Biochemist: The target is a phage gp6-like head-tail connector protein from Bacillales: MIHMTVDENIVKEFKEHVRISHDSENDSLKRKLVASYADIQEKCGSFDINKHSRGKELVFERTRYVINDALEYFDKNFISQLNSLSFELYEPSEEGASDETF

The starting binder is a nanobody, numbered sequentially along its chain: QVQLVESGGGLVQAGGSLRLSCAASGRSSIPLYVGWFRQAPGKEREIVGAIRNFINRTYYADSVRGRVTISRDYAQNTVYLQMNSLKPEDTAVYYCAARYERNSGALSDPSSYDYWGQGTQVTVSS

Here is the predicted structure of the unmutated complex.
């Protein structure tokens, strides 16, 4: 079974990453992590957050930008990493589906 | 909410060149696709080309292939349309449009784009 969701372990890891020690915001943090995961996958391609450390790092950084009210800077500040992840996650099947041509 | 502003339009003689710019503001998120469309008087809005951000992929309509190039500057959140060897039939209002989702329809379909600029006039004289 593929674990493609943000679970409690991911929330715990994120809290350690940003040094949050309380549990009063866990539902809110989970929602922000879910939104970040969806955004990174929409931009770069699908990945399993539990197995892909560079993808997970970007999800965490986007979420840190969200909680610091700085989201408007995330794409620009991380464009190199987003491009690199996009290139890594490229799938030949997506290229065949690129008959999204005109 | 995002605002798109086209610039760089004007009057140019046949055989000339123009570079159009599409600057995004109000939202720093980089759109997944930016499309360039044009509309001549009495005609339907038609695709000129598009760029898929985050990877290096561009798409062009057959009518302009070989004469246009789309590029981007991520730091400025700006996309460019370089047009060379312009012809009188290229005369139109040129629009840029932004799309934030992969699977919202064909890239040539105007309804698949979420945000639109107000347009910039390009006039090519003979």

Where does it sit?

Structural biologist: Against the target's Glu42 and Lys43, its helical stretch from Glu72 to Ser86, and its acidic tail ending in Phe102. These structures and binding effects, however plausible, are computed rather than measured.

Biochemist: What does editing the binder with F54Q+L107N do?

Structural biologist: Phe54 in CDR2 rests on target Lys43, Ile79 and Leu82, and Leu107 in CDR3 on target Phe102. The candidate is predicted to bind far worse, with no reliable pose. Polar amides probably suit these greasy contacts poorly.

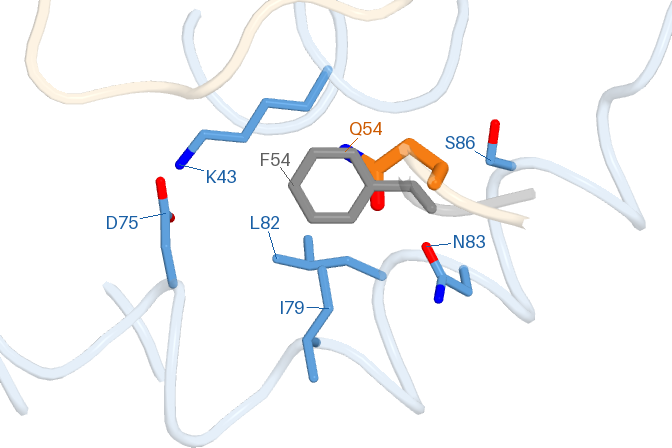
F54Q near target Lys43, Ile79 and Leu82, with the old side chain gray, the new one orange and target residues blue. Only one of the repeated predictions is pictured each time, with dashes for its possible hydrogen bonds; the text follows the consensus of the predictions, so the two can differ.

Biochemist: And Y33P+S108N?

Structural biologist: Tyr33 in CDR1 hydrogen-bonds to target Glu100, while Ser108 in CDR3 touches target Phe102. Computed binding goes down sharply, and the placement is uncertain. Proline cannot supply that bond and may distort the loop.

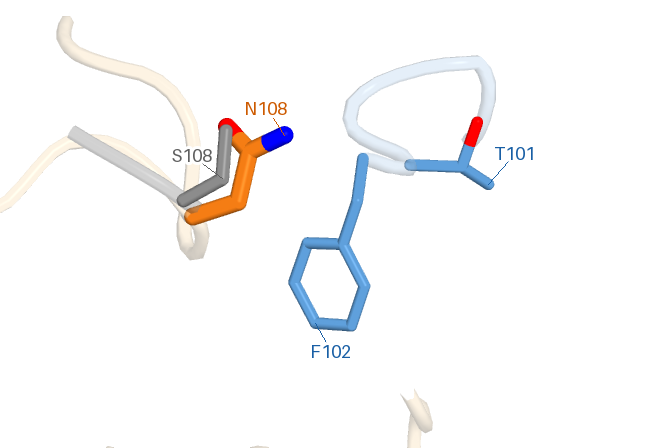
S108N, laid onto the template's pose, beside target Thr101 and Phe102.

Biochemist: What about F54T+S108F?

Structural biologist: These residues meet the target's Ile79/Leu82 patch and Phe102, respectively. Predicted binding is greatly reduced, without a dependable pose. Threonine may be too small to cover the patch, which leaves the effect of a ring at 108 unclear.

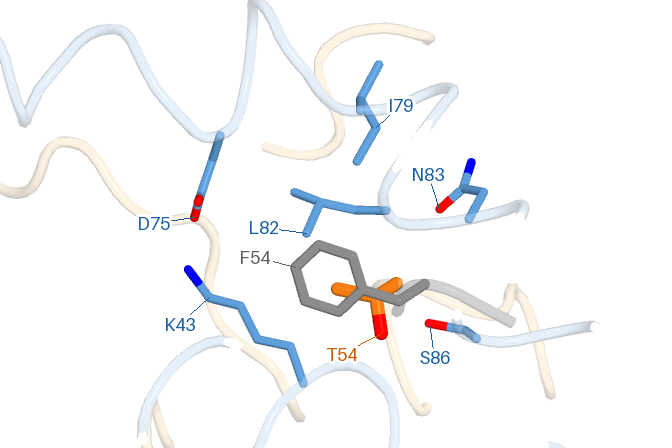
F54T, laid onto the template's pose, near target Lys43, Ile79 and Leu82.

Biochemist: How does E101R+A106R fare?

Structural biologist: In CDR3, Glu101 grazes target Glu42 and Ala106 has no lasting contact. The pair is predicted to be beneficial and becomes the template, the design that further edits build on. Arg101 still only grazes Glu42, and Arg106 brushes target Ser98, Asp99 and Thr101. Binder Arg52 trades its bond to the target's Lys43 backbone for a salt bridge with Glu100, and binder Ser108 loosens from Phe102. Added positive charge may suit this acidic surface.

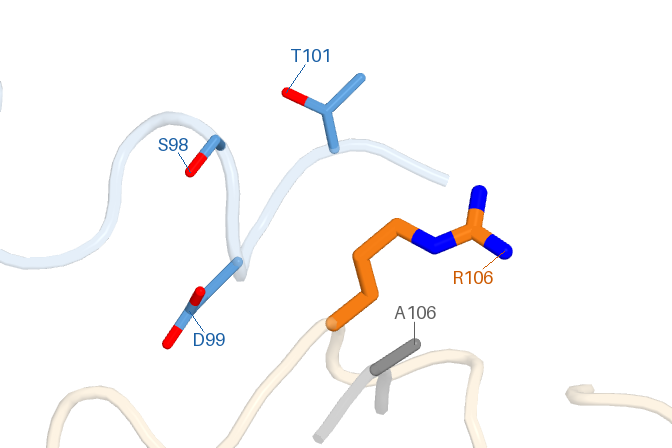
A106R beside target Ser98, Asp99 and Thr101.

Biochemist: What happens with S28D+G105A?

Structural biologist: Ser28 in CDR1 touches target Glu72 and bonds to its backbone; Gly105 in CDR3 skims target Asp99. This candidate is predicted to bind worse. Asp28 gains a salt bridge with target Lys76 but loses the backbone bond, while Ala105 stays peripheral. Elsewhere, binder Arg57 swaps target Tyr90 for Glu95, and binder Arg102 loses a bond to the target's Glu42 backbone. The losses may outweigh the new pairings.

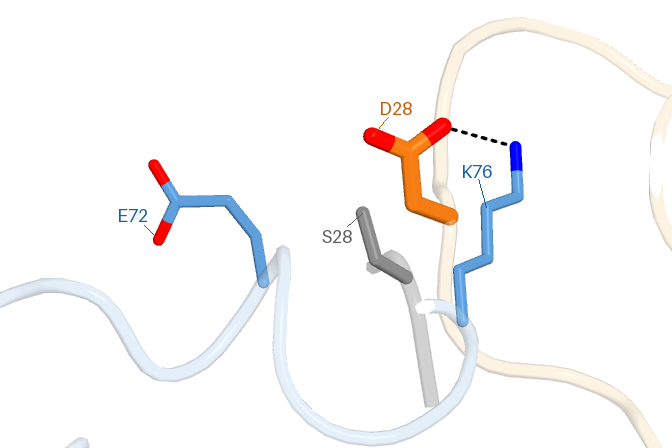
S28D beside target Glu72 and Lys76.

Biochemist: And L32A+Y59F?

Structural biologist: Leu32 in CDR1 leans on target Lys43. Tyr59 in CDR2 lies against target Phe102 and hydrogen-bonds to Glu100. The edits are computed to be highly unfavorable, leaving no trustworthy pose. Either the shortened side chain or the missing hydroxyl could be responsible.

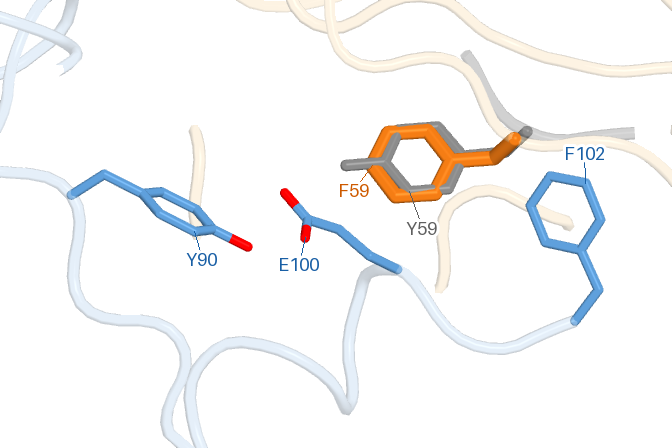
Y59F near target Tyr90, Glu100 and Phe102.

Biochemist: What about L32R+R106L?

Structural biologist: Leu32 has its contact with target Lys43, and Arg106 only brushes the tail. Predicted binding is improved, making this the template. The pose shifts: Arg32 bonds to the target's Glu42 backbone and forms a salt bridge with Glu95, while Leu106 grazes target Gly96. Binder Tyr33 switches from target Glu100 to Glu95, and binder Arg52 leaves Glu100 and regains the Lys43 backbone. Arginine's reach and charge plausibly tie the two target segments together, though neither edit appears alone.

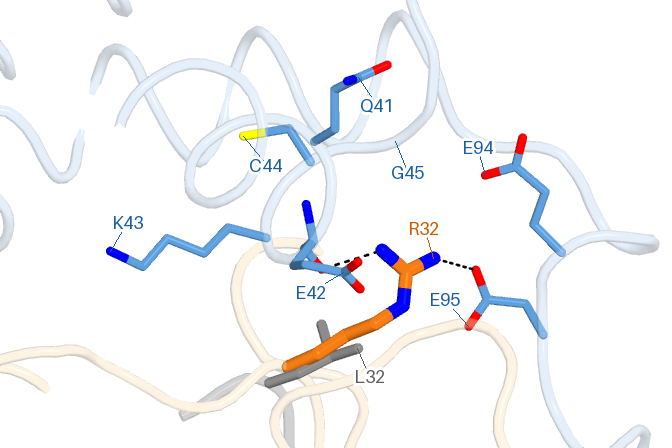
L32R near target Glu42, Lys43 and Glu95.

Biochemist: How about S28Q+Y59L?

Structural biologist: Ser28 touches target Glu72, and Tyr59 now covers target Ala97, Ser98 and Phe102. Computed binding goes down. Gln28 keeps its contact, but Leu59 reaches only Phe102, suggesting that the broad ring covers the tail better.

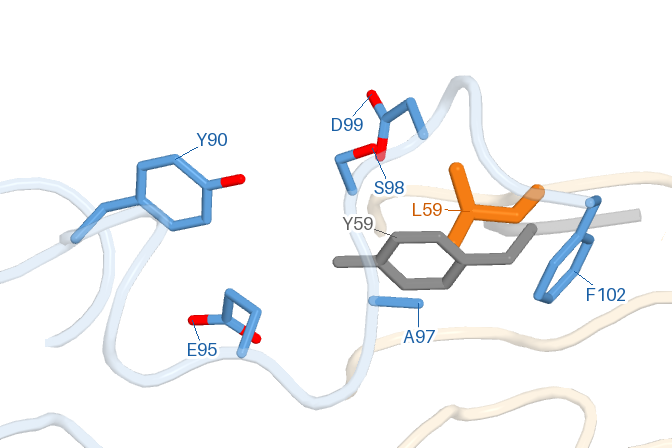
Y59L near target Ala97, Ser98 and Phe102.

Biochemist: And S29K+L106N?

Structural biologist: Ser29 in CDR1 hydrogen-bonds to target Lys43; Leu106 hardly meets target Gly96. The pair is predicted to be strongly deleterious, with the pose unresolved. A lysine facing Lys43 could bring repulsion and crowding.

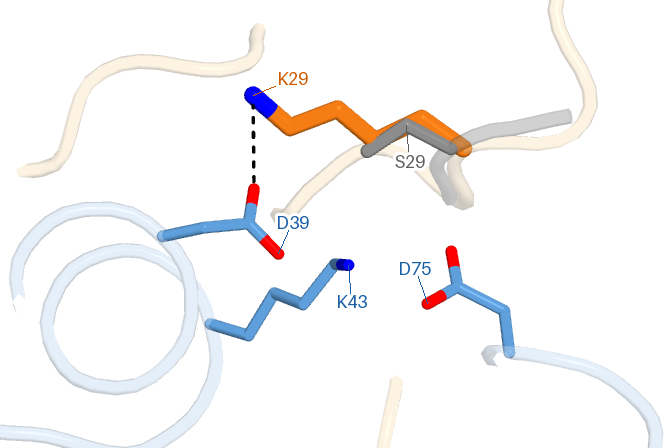
S29K near target Asp39, Lys43 and Asp75.

Biochemist: What does R52N+F54Q give?

Structural biologist: Arg52 in CDR2 links the target's Lys43 backbone to Glu95, and Phe54 covers target Lys43, Ile79, Leu82 and Asn83. The candidate is predicted to bind much worse and has no convincing placement. Asparagine lacks arginine's charge and length, and glutamine presumably replaces the ring poorly.

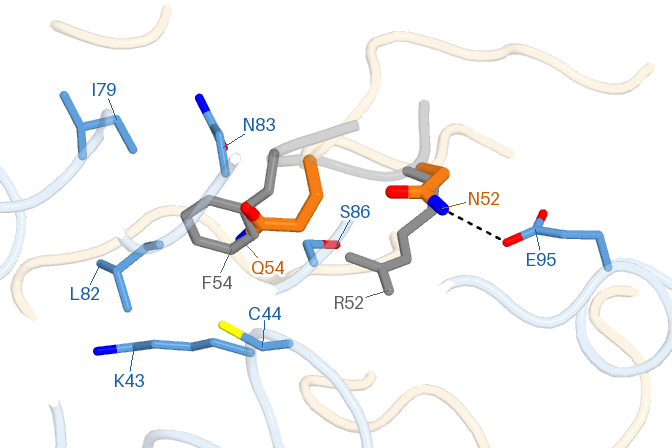
R52N+F54Q near target Lys43, Leu82 and Glu95.

Biochemist: And Y100F+R102A, in CDR3?

Structural biologist: Tyr100 just reaches target Glu42. Arg102 forms a salt bridge with that glutamate and hydrogen bonds with target Gln41, Glu42 and Ser46. Predicted binding is greatly reduced. Phe100 remains marginal, and Ala102 holds no lasting contact. Losing the arginine's network is the likely cause, and new contacts from binder Tyr59 and Arg99 to the tail apparently cannot compensate.

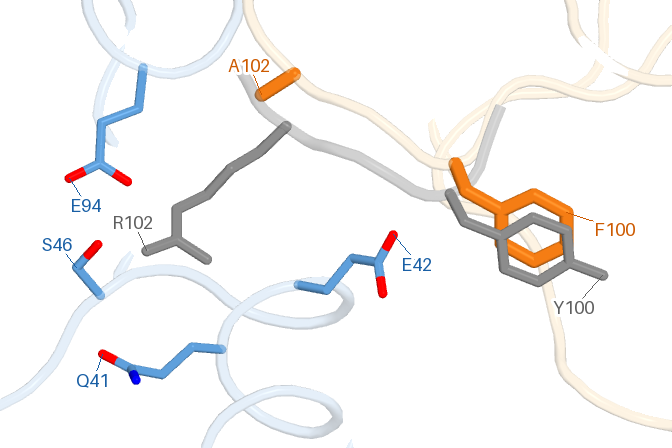
Y100F+R102A near target Gln41, Glu42 and Ser46.

Biochemist: What about S29H+F54E?

Structural biologist: Both old residues meet target Lys43, and Phe54 also covers the nonpolar patch. These edits are computed to be very unfavorable, with no settled pose. Burying a carboxylate against target Ile79 and Leu82 would be costly, and histidine may crowd serine's spot.

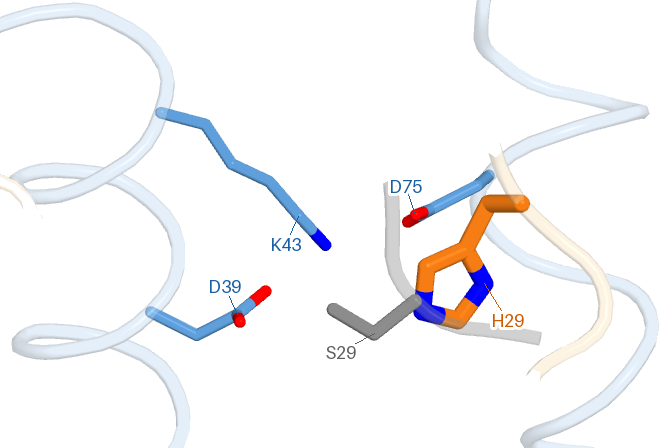
S29H, laid onto the template's pose, near target Asp39, Lys43 and Asp75.

Biochemist: How does S29N+I30R do?

Structural biologist: Ser29 bonds to target Lys43, while Ile30 in CDR1 rests on target Asp75 and bonds to it through its own backbone. Computed binding goes down steeply, and no pose is credible. Although arginine could pair with Asp75, the larger side chains may not fit here.

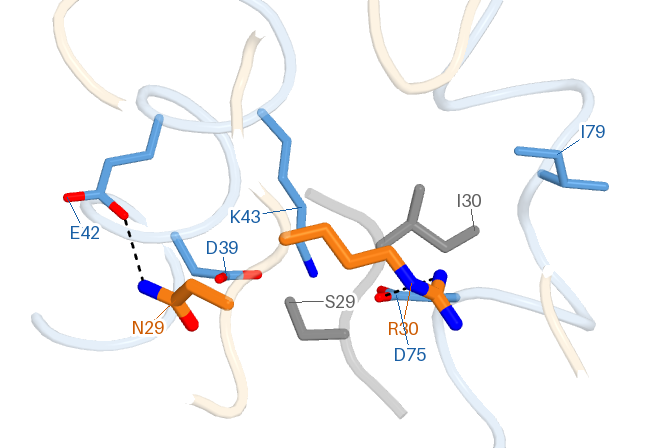
S29N+I30R near target Lys43, Asp75 and Ile79.

Biochemist: And I30L+F54L?

Structural biologist: Ile30 sits on target Asp75, and Phe54 on the patch around target Leu82. The candidate is predicted to bind far worse, its placement in doubt. Both replacements are hydrophobic, so shape probably matters at one or both positions.

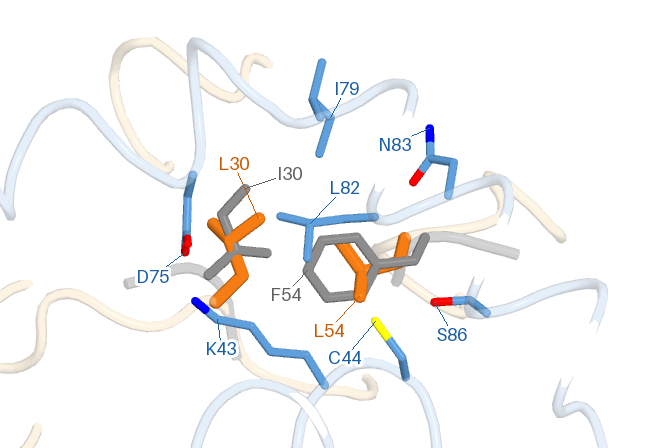
I30L+F54L near target Asp75, Ile79 and Leu82.

Biochemist: What happens with R52S+Y100R?

Structural biologist: Arg52 spans target Lys43 and Glu95, whereas Tyr100 only skims target Glu42. The pair is predicted to be severely deleterious, without a reliable pose. Serine is too short for that span, and an arginine elsewhere seems no substitute.

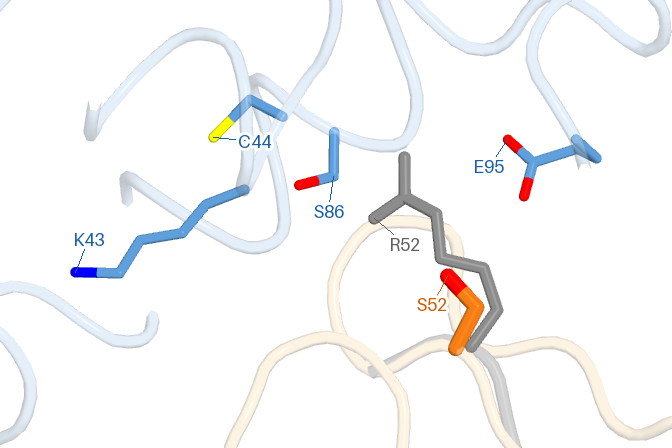
R52S, laid onto the template's pose, near target Lys43 and Glu95.

Biochemist: And R32F+Y33F?

Structural biologist: Both old residues engage target Glu95, and Arg32 also holds the target's Glu42 backbone. Predicted binding is sharply reduced, and the arrangement is uncertain. Phenylalanine side chains can make none of those bonds, which probably explains it.

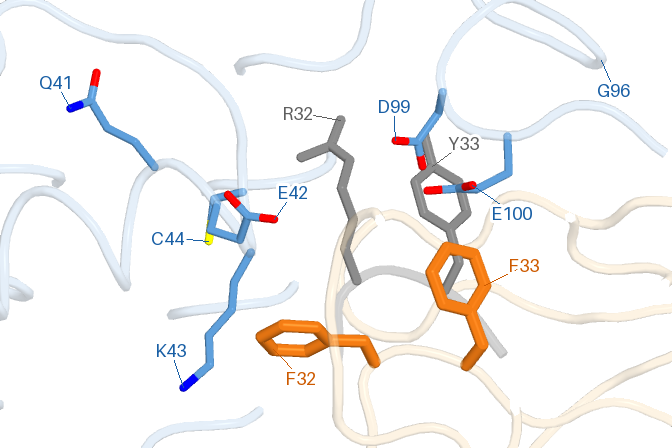
R32F+Y33F near target Glu42, Lys43 and Gly96.

Biochemist: What about I30P+A50P?

Structural biologist: Ile30 has its backbone bond to target Asp75, and Ala50 in CDR2 lightly touches target Phe102. The candidate is predicted to bind much worse, with no dependable pose. Proline has no backbone NH to donate, and either edit could strain the fold.

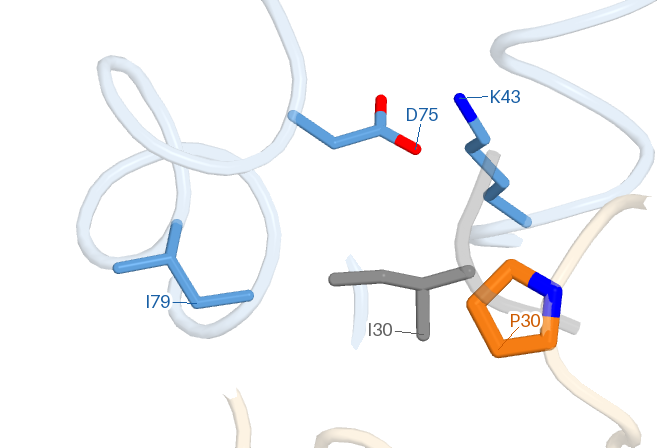
I30P near target Lys43, Asp75 and Ile79.

Biochemist: And I55L+S108I?

Structural biologist: Ile55 in CDR2 lies against target Ser86, Phe87 and Tyr90, while Ser108 now scarcely reaches target Phe102. Computed binding goes up, and both edits enter the template. Leu55 keeps the same partners, and Ile108 settles against Phe102. Binder Ala75 gains a backbone bond to target Lys76, while binder Phe54 loses target Ile79 and binder Arg102 its bond to target Gln41. Fuller nonpolar cover of Phe102 may help, though Leu55 could also contribute.

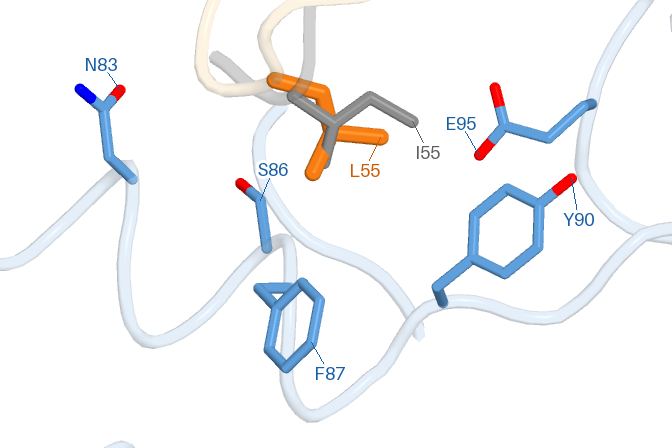
I55L near target Ser86, Phe87 and Tyr90.

Biochemist: Which design comes out best overall?

Structural biologist: That one, carrying L32R+I55L+E101R+A106L+S108I. It has a confidently modelled interface and is predicted to bind far better than the start: QVQLVESGGGLVQAGGSLRLSCAASGRSSIPRYVGWFRQAPGKEREIVGAIRNFLNRTYYADSVRGRVTISRDYAQNTVYLQMNSLKPEDTAVYYCAARYRRNSGLLIDPSSYDYWGQGTQVTVSS

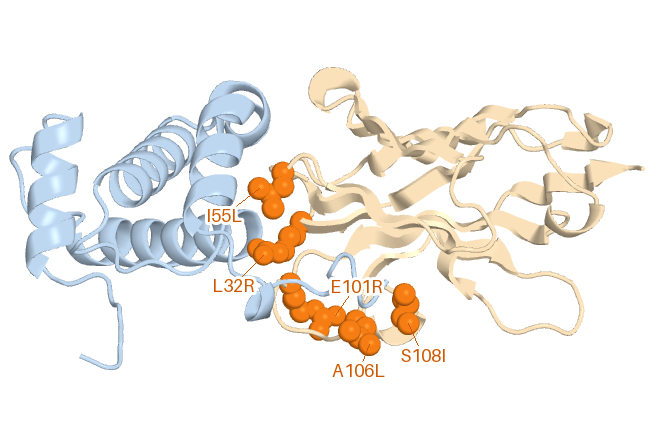
The final complex, with the target pale blue, the binder pale orange and side chains that differ from the start as orange spheres.

Biochemist: So what does this target want from a binder?

Structural biologist: The predictions favor arginines at binder positions 32, 52 and 102, pairing with target Glu42, Glu94 and Glu95 and bonding to the backbone at Glu42 and Lys43. Binder Tyr33 adds its hydroxyl to Glu95. They also favor nonpolar cover: binder Phe54 on target Lys43 and Leu82, Leu55 on target Phe87 and Tyr90, and Tyr59, Leu107 and Ile108 around target Phe102. In CDR1, they favor small Ser29 at target Lys43 and branched Ile30 at target Asp75.

Since the edits come in pairs, individual contributions remain inferences. Still, the predictions argue against shortening those three arginines, replacing the rings at 54 and 59, enlarging position 29, or putting proline into the contact loops.